Biochemist: The target is the MSMEG_0570 family nitrogen starvation response protein: MPEIYFHVRWPDGVTQRCYSPSTVVEDYLVAGREYELTDFVERSRTALGIAGERVKEKFGFYCTGASDQLAQIERTAVVYAAADGAKVTVESLVNADGSRR

The starting nanobody, numbered sequentially along its chain, is: EVQLVESGGGLVQPGGSLRLSCAASGFDSLYHNYIHWVRRAPGKGEELVARIDLYDGSTYYADSVKGRFTISADISKNTAYLQMNSLRVEDTAVYYCARLSILHGPIEDDVIEVHWGQGTLVTVSS

The predicted pose of the binder on its target:
């Protein structure tokens, strides 16, 4: 499965290039869309969980890339855990070579 | 080993001022570093209060504190500050500093590290 990256902008403008070992993240995160913080985290957890299971099924071992990315998203989200109005923007989804999807 | 220690909390009347300090271990120039102040009021979740980008000095403030709070940093002292003016009862909270450090790779995913202080209590009461 081809790996893919999703570029996010946190509520205070901090940007992060995030990794997925599977294109399944495109089913949960849409380029150019803004999400409530908790919704973004839940979508990311679902997508990266599925991506990690696909790697495990195909290769027979645990995918640290997917779990590490999710842990980073979860830790960072705590910094931004405002009750109302905290938004995360998915700016783009890109291939490993940087081309847009 | 990264350590963050907050200080400067206390009891103050509405309209008063306090200055919080966050003493941190040295900043790594290979990482893009931010200092955030996050507060937790009694019975409520965390709220981002302010952030400073240690590379370019840019700042962010929550709407609830704009015009009243100022975040700053003194790199030579490895210390970030939150100047809190015109304090209100609703500013009562434990205030935490958090260092968010990002290593940007041109062809790899970013690596983010987050380190938290233990918190300092601010009580605004008449």
């Amino acid at each position: 499965m081809p790996e893919i990256y999703f570029h996010v902008r946190w509520p205070d403008g901090v940007t992060q290039r995030c990794y997925s070992p599977s294109t399944v993240v495109e089913d949960y995160l849409v380029a150019g869309r803004e999400y409530e913080l908790t919704d973004f985290v839940e979508r990311s957890r679902t997508a990266l969980g599925i991506a990690g299971e696909r790697v495990k099924e195909k290769f027979g071992f645990y995918c640290t890339g997917a779990s590490d990315q999710l842990a980073q998203i979860e830790r960072t989200a705590v910094v931004y855990a405002a009750a109302d109005g905290a938004k995360v923007t998915v700016e783009s989804l890109v291939n490993a070579d940087g081309s847009r999807r | 080993e990264v350590q963050l220690v907050e200080s400067g909390g206390g009891l103050v009347q509405p309209g008063g001022s306090l200055r919080l300090s966050c003493a941190a271990s040295g900043f790594d120039s290979l990482y893009h570093n931010y200092i955030h102040w996050v507060r937790r009021a009694p019975g409520k979740g965390e709220e981002l209060v302010a952030r400073i980008d240690l590379y370019d000095g840019s700042t962010y403030y929550a709407d609830s504190v704009k015009g009243r709070f100022t975040i700053s940093a003194d790199i030579s002292k490895n210390t970030a500050y939150l100047q809190m003016n015109s304090l209100r009862v609703e500013d009562t909270a434990v205030y935490y500093c958090a260092r968010l450090s990002i290593l940007h790779g041109p062809i790899e995913d970013d690596v983010i590290e987050v380190h938290w202080g233990q918190g300092t209590l601010v009580t605004v009461s008449s």

Structural biologist: Every structure and binding effect we discuss is computed rather than measured.

Biochemist: Does D109P+D110A push the binder's affinity up or down?

Structural biologist: Down, by prediction. The binder's Asp109 rests against target Tyr5 and Tyr19, while its Asp110 contacts target Gln16 and Arg17 and hydrogen-bonds to the Arg17 backbone. The variant has no reliable pose. Losing polar side chains or stiffening this loop, CDR3, could be responsible, but the pair leaves that open.

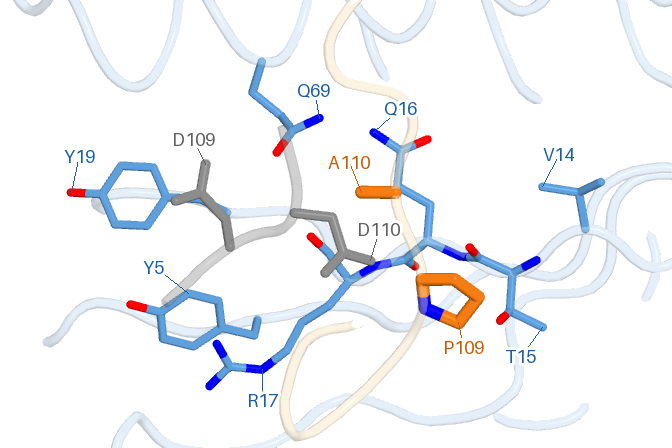
D109P+D110A is overlaid on the earlier pose near target Tyr5, Gln16, Arg17 and Tyr19, with old side chains gray, new ones orange and target residues blue. Each close-up shows one of several predicted models, with close polar atoms joined by dashes; the text goes by what most predictions agree on, which may be fewer bonds.

Biochemist: Compared with the incumbent, still the starting design, does R51Q+D109K improve binding?

Structural biologist: No, predicted binding declines sharply. Arg51, in the binder's CDR2, forms a salt bridge with target Asp12 and hydrogen-bonds to its backbone. Neutral glutamine cannot keep that charge pairing, and lysine reverses the charge beside target Tyr5 and Tyr19. Either could hurt, and the new contacts are uncertain.

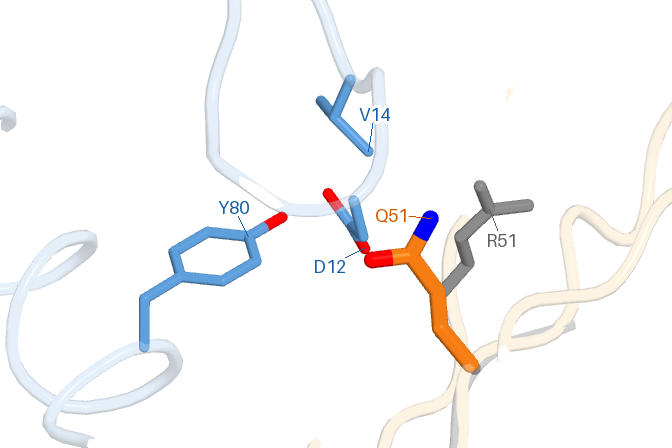
R51Q is overlaid on the earlier pose beside target Asp12, Val14 and Tyr80.

Biochemist: What would you expect from D110N+V114L?

Structural biologist: Weaker binding, likely. Asparagine removes the binder's negative charge next to target Arg17, while leucine enlarges Val114, a CDR3 residue lying against target Arg75. Without a trustworthy pose, I cannot separate lost attraction from crowding.

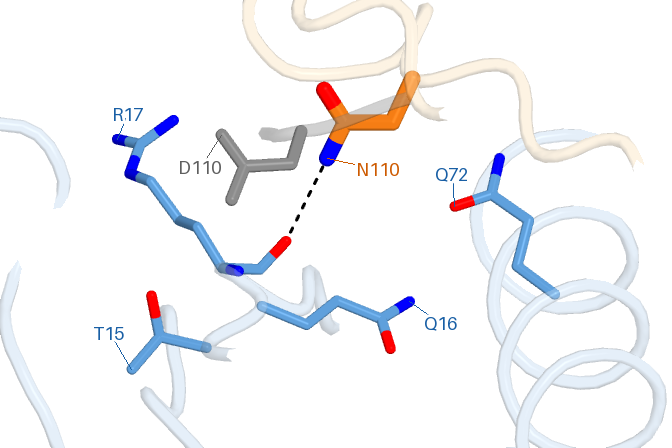
D110N is shown with target Gln16, Arg17 and Gln72.

Biochemist: Would you expect V114A alone to help the binder engage?

Structural biologist: No, it is predicted to hinder engagement. The variant cannot be placed with confidence, but alanine lacks valine's branches, so I infer that it offers too little surface to the target helix around Arg75.

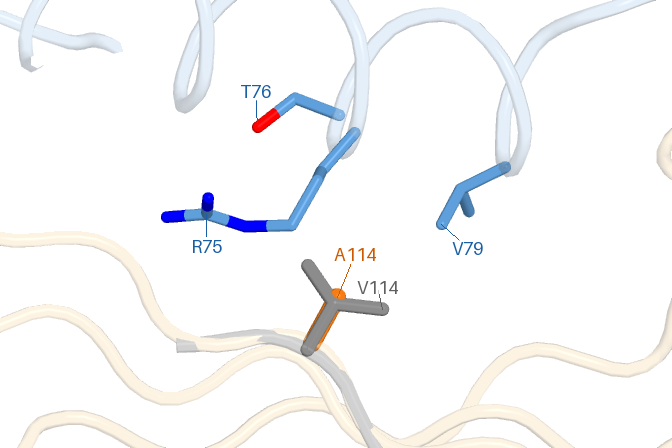
V114A appears beside target Arg75, Thr76 and Val79.

Biochemist: Which way does L100R+D109P move affinity?

Structural biologist: Down, in the predictions. The binder's Leu100, in CDR3, only grazes target Thr76 and Tyr80. Arginine brings a long, charged chain to that hydrophobic position, while proline replaces the aspartate facing target Tyr5 and Tyr19. No dependable pose emerges to show which matters.

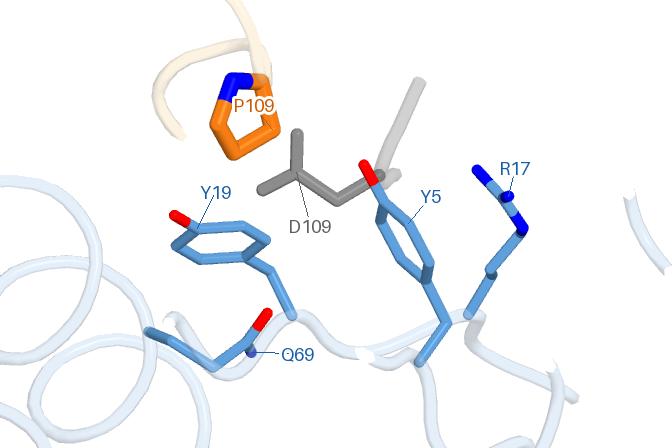
D109P is superimposed on the earlier pose near target Tyr5, Arg17 and Tyr19.

Biochemist: Does the L100H+I107Y version bind better than the incumbent?

Structural biologist: No, computed binding is far poorer. Both CDR3 residues make only glancing contact, Leu100 with target Thr76 and Tyr80, and Ile107 with target Tyr5. That hardly explains so large a loss. The aromatic replacements might disturb the loop's shape, but their placement is unresolved.

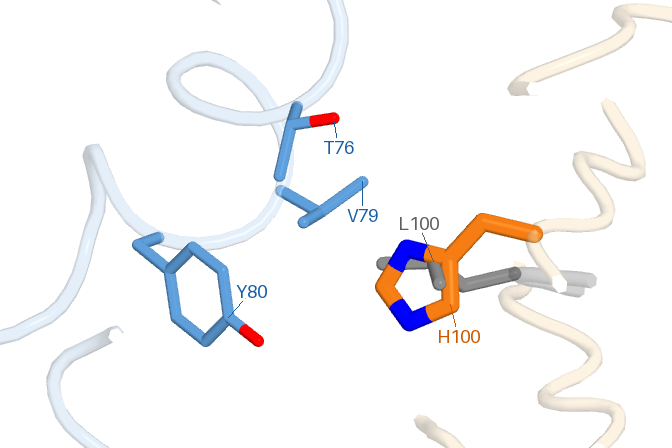
L100H is drawn with target Thr76, Val79 and Tyr80.

Biochemist: What should happen with L100N+D109V?

Structural biologist: Expect much weaker binding. The binder gains a polar amide near target Tyr80 and a branched hydrocarbon near Tyr5 and Tyr19, and has no convincing pose. Every Leu100 replacement has been more polar and has lost, suggesting a need for hydrophobicity, although each came with another substitution.

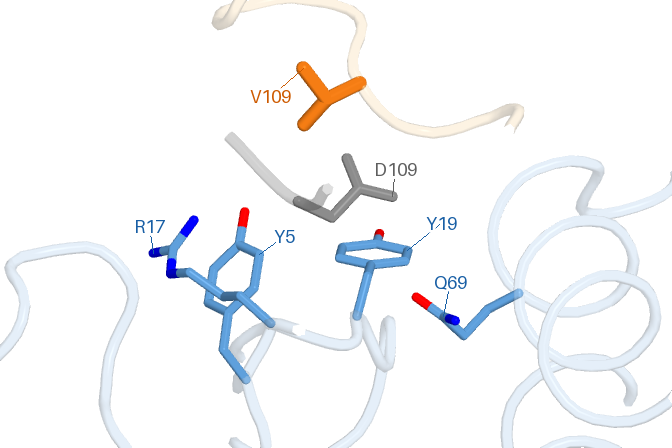
D109V is laid onto the earlier pose beside target Tyr5 and Tyr19.

Biochemist: Should R51N+H104L help engagement?

Structural biologist: No, I expect it to hinder engagement severely. The binder's His104, in CDR3, has no persistent target contact, whereas its Arg51 pairs with target Asp12. Asparagine is short and uncharged, making the lost salt bridge my main suspect, though the pose is uncertain and neither substitution is isolated.

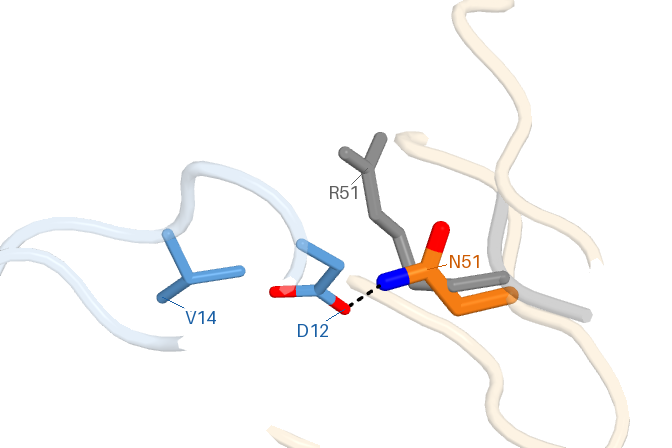
R51N is shown beside target Asp12 and Val14.

Biochemist: Does E108G send affinity up or down?

Structural biologist: Up, by a large predicted margin, and this variant becomes the incumbent. The binder's Glu108 hydrogen-bonds to target Arg17 through its own backbone, and Gly108 does the same, so the contacts don't explain the gain. Glycine permits backbone angles that other residues disfavor, which may let CDR3 settle against the target strand with less strain.

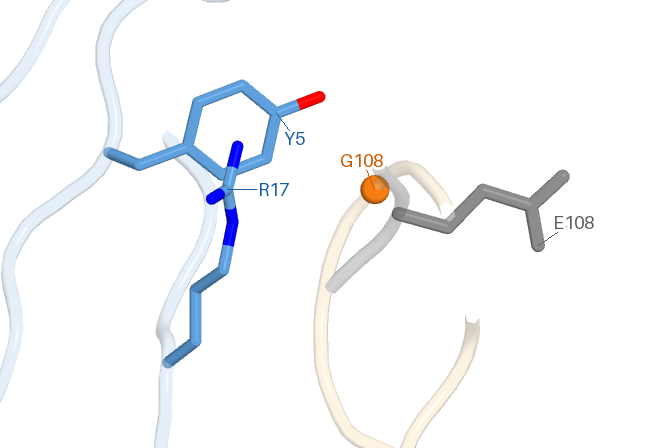
E108G appears with target Tyr5 and Arg17.

Biochemist: With Gly108 carried forward, does D110N improve on the incumbent?

Structural biologist: No, predicted binding falls steeply, and the binder no longer has a well-defined position. This trial isolates its Asp110, which lies against target Gln16 and Arg17. Asparagine has nearly the same size and the same backbone, so the carboxylate's charge or hydrogen-bonding pattern probably matters.

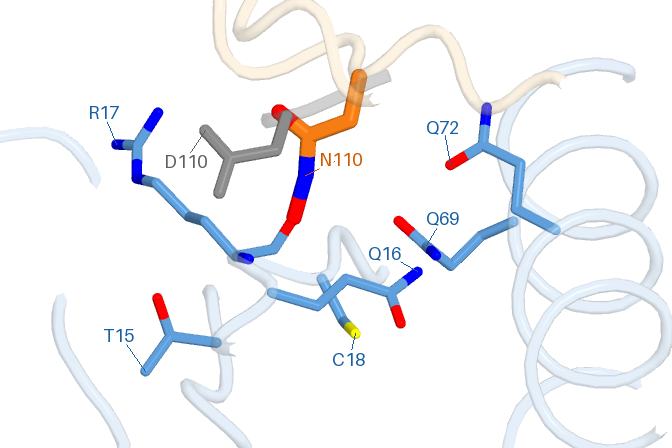
D110N is drawn among target Thr15, Gln16, Arg17 and Cys18.

Biochemist: What do you expect if we apply Y34S+G108Y?

Structural biologist: Much weaker binding is the prediction. Tyr34, in the binder's CDR1, covers target Val14, and serine offers far less surface. Meanwhile, tyrosine at binder position 108 gives up glycine's freedom where the backbone bonds to target Arg17. Both explanations are plausible, with no reliable pose to choose between them.

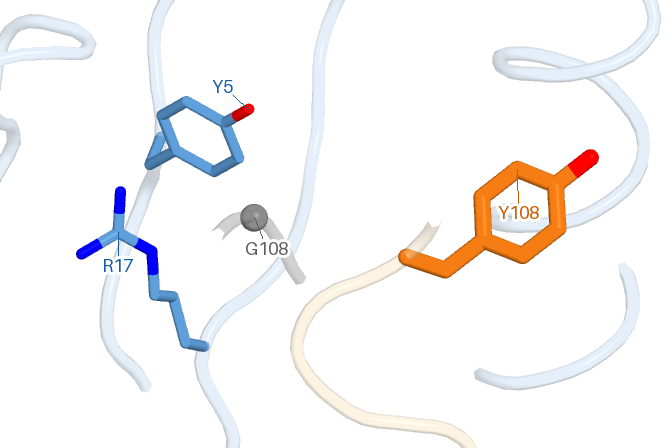
G108Y is overlaid on the earlier pose near target Tyr5 and Arg17.

Biochemist: Would G105I+I107G help the binder engage?

Structural biologist: Yes, it is predicted to help, and both substitutions join the incumbent. Binder position 105 makes no lasting target contact before or after. Ile107 has none in the outgoing incumbent either, while Gly107 brushes target Tyr5 and Arg17. Moving a glycine next to Gly108 may ease the loop's approach, but neither substitution can take sole credit.

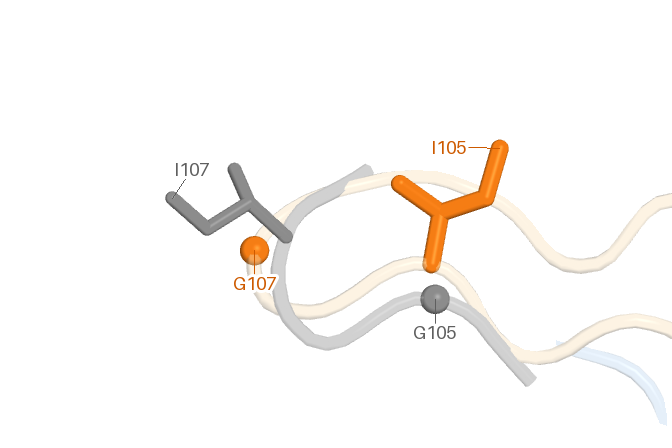
G105I+I107G is shown with no target residue close enough to draw.

Biochemist: Does D110E+I112P raise or lower affinity?

Structural biologist: It lowers modelled affinity greatly. The binder's Ile112, in CDR3, leans on target Gln16 and makes a backbone hydrogen bond to target Gln72. Proline restricts that backbone and removes its amide hydrogen, while glutamate lengthens the acidic side chain beside target Arg17. Either might spoil the fit, though the resulting pose is unclear.

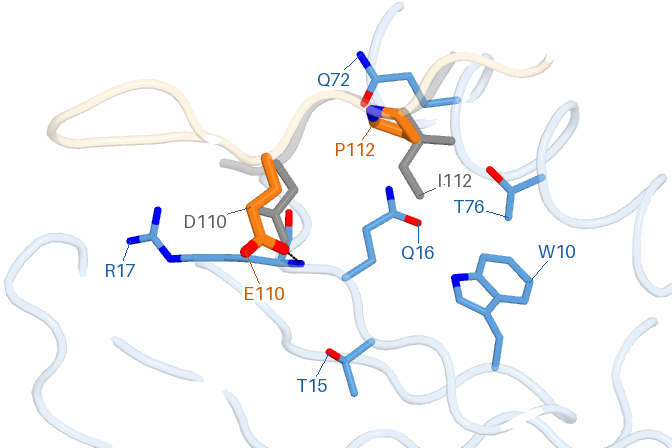
D110E+I112P appears with target Gln16, Arg17 and Gln72.

Biochemist: Against the incumbent, does D110Y improve binding?

Structural biologist: No, predicted binding is far worse. The binder adopts a different pose, with its Tyr110 against target Tyr62 and Thr64, whereas Asp110 sat at Gln16 and Arg17. I infer that the original site suits a small acid better, and that the alternative is a poor replacement.

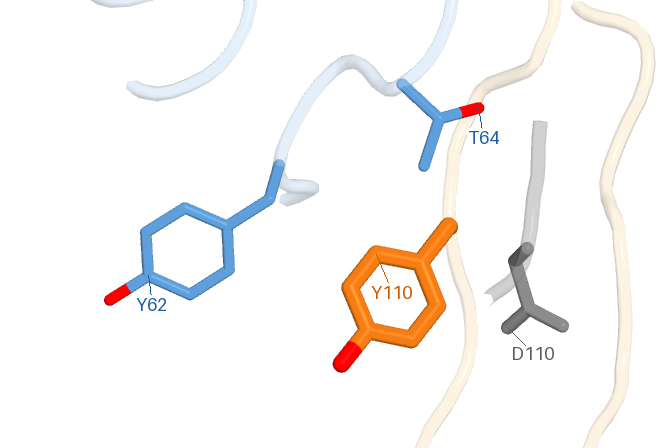
D110Y is shown near target Tyr62 and Thr64, with the old binder laid onto the new pose.

Biochemist: And what would you expect from D110W?

Structural biologist: Expect much weaker binding. The binder's Trp110 still contacts target Gln16 and Arg17, but the hydrogen bonds to the Arg17 backbone disappear. Elsewhere, target Arg75 gains a hydrogen bond from the binder's Ile112 backbone and contact with its Val114. Those additions apparently cannot make up for the lost bonding along the strand.

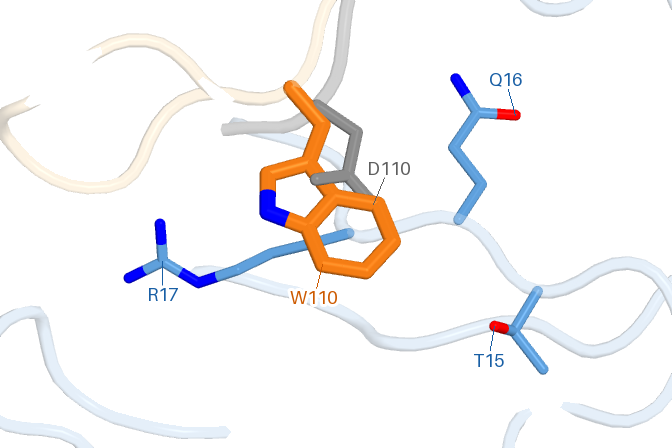
D110W is drawn beside target Thr15, Gln16 and Arg17.

Biochemist: Do you expect Y55D+D109P to help engagement?

Structural biologist: Yes, the prediction is that it helps, and both are carried forward. Binder position 55, in CDR2, has no consistent target contact with either side chain. Pro109 meets target Tyr5 and Tyr19 just as Asp109 did. Its nonpolar ring may suit those aromatics and steady the loop, but Asp55 could contribute indirectly. The earlier losses involving D109P had different partner substitutions and lacked Gly107 and Gly108, so context probably matters.

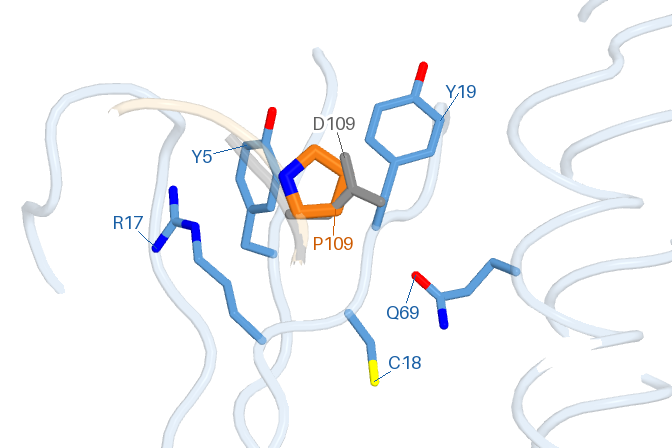
D109P appears with target Tyr5, Arg17 and Tyr19.

Biochemist: In which direction does H104Y+I105G push affinity?

Structural biologist: Far down, by computation. Neither of the binder's His104 and Ile105 holds a stable contact with the target, and the variant has no credible pose, so contacts offer no explanation. Restoring Gly105 while keeping Gly107 and Gly108 might leave CDR3 too floppy, but the tyrosine could equally be responsible.

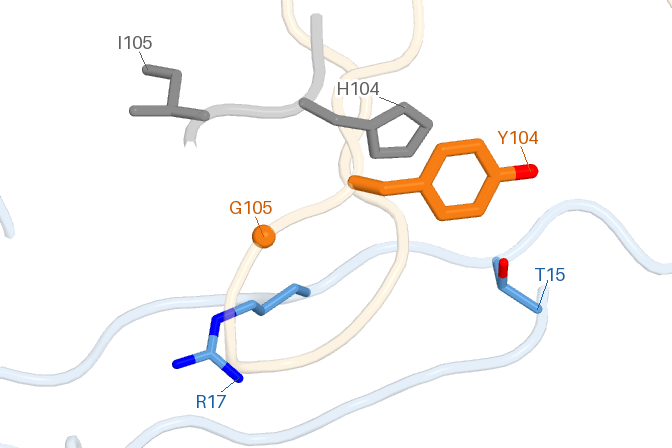
H104Y+I105G is superimposed on the earlier pose near target Thr15 and Arg17.

Biochemist: Does H32R+V111R bind better than the incumbent?

Structural biologist: No, predicted binding is on a par, so the incumbent stays. Binder position 32, in CDR1, has no regular target contact either way, and position 111, in CDR3, skims target Gln72 as valine or arginine. The binder's His36 loses its packing against target Tyr80 without an evident net cost. Both substituted sites seem peripheral enough to tolerate arginine.

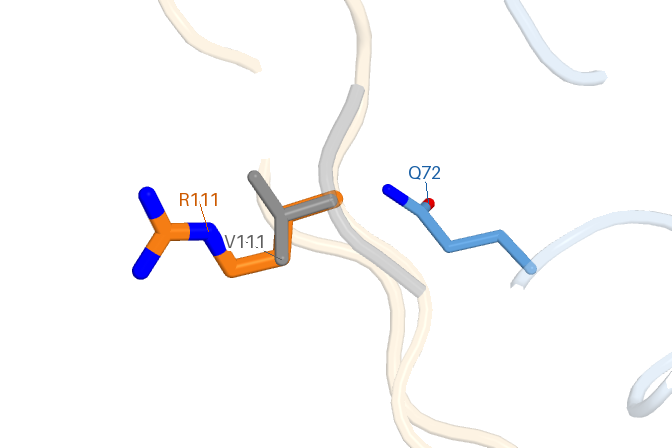
V111R is shown beside target Gln72.

Biochemist: Which design comes out best overall?

Structural biologist: The one carrying Y55D+G105I+I107G+E108G+D109P. It has a confidently modelled interface and is predicted to bind far better than the start. Its sequence is: EVQLVESGGGLVQPGGSLRLSCAASGFDSLYHNYIHWVRRAPGKGEELVARIDLDDGSTYYADSVKGRFTISADISKNTAYLQMNSLRVEDTAVYYCARLSILHIPGGPDVIEVHWGQGTLVTVSS

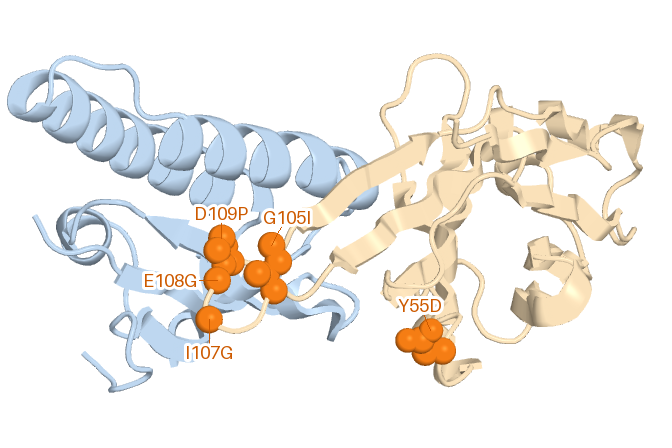
The whole final complex shows the target in pale blue and the binder in pale orange, with side chains that differ from the start as orange spheres.

Biochemist: So what does this target want from a binder?

Structural biologist: The predictions favor a CDR3 that lies along the target strand at Gln16 and Arg17 and hydrogen-bonds to its backbone. The clearest preferences, each isolated by a single substitution, are aspartate at binder position 110 and glycine at 108. Proline at 109, against target Tyr5 and Tyr19, is favored in company with Asp55, and Gly107 in company with Ile105.

Away from that strand, they favor a long, positive side chain, the binder's Arg51, to pair with target Asp12, which binder Tyr60 also contacts. Aromatic and aliphatic groups supply much of the rest. Binder Tyr34 covers target Val14, and binder Ile112 lies between target Gln16 and Gln72. The binder's His36, Leu48, Val114 and Trp116 meet the target helix from Val78 to Tyr80, with Val114 now against Val79 and His36 hydrogen-bonding to target Asp12 and Tyr80. Of these binder residues, only Val114 is varied alone, and His36, Leu48, Tyr60 and Trp116 are supported only by the modelled structure.

The predictions argue against neutralizing or enlarging the binder's Asp110 and against trimming Val114 to alanine. Less directly, from paired substitutions, they disfavor removing the charge of Arg51, making Leu100 polar, shrinking Tyr34, or placing tyrosine at 108 or proline at 112. They also call for care at binder positions 104 and 105, where substitutions can shift predicted binding substantially despite the absence of any steady contact with the target.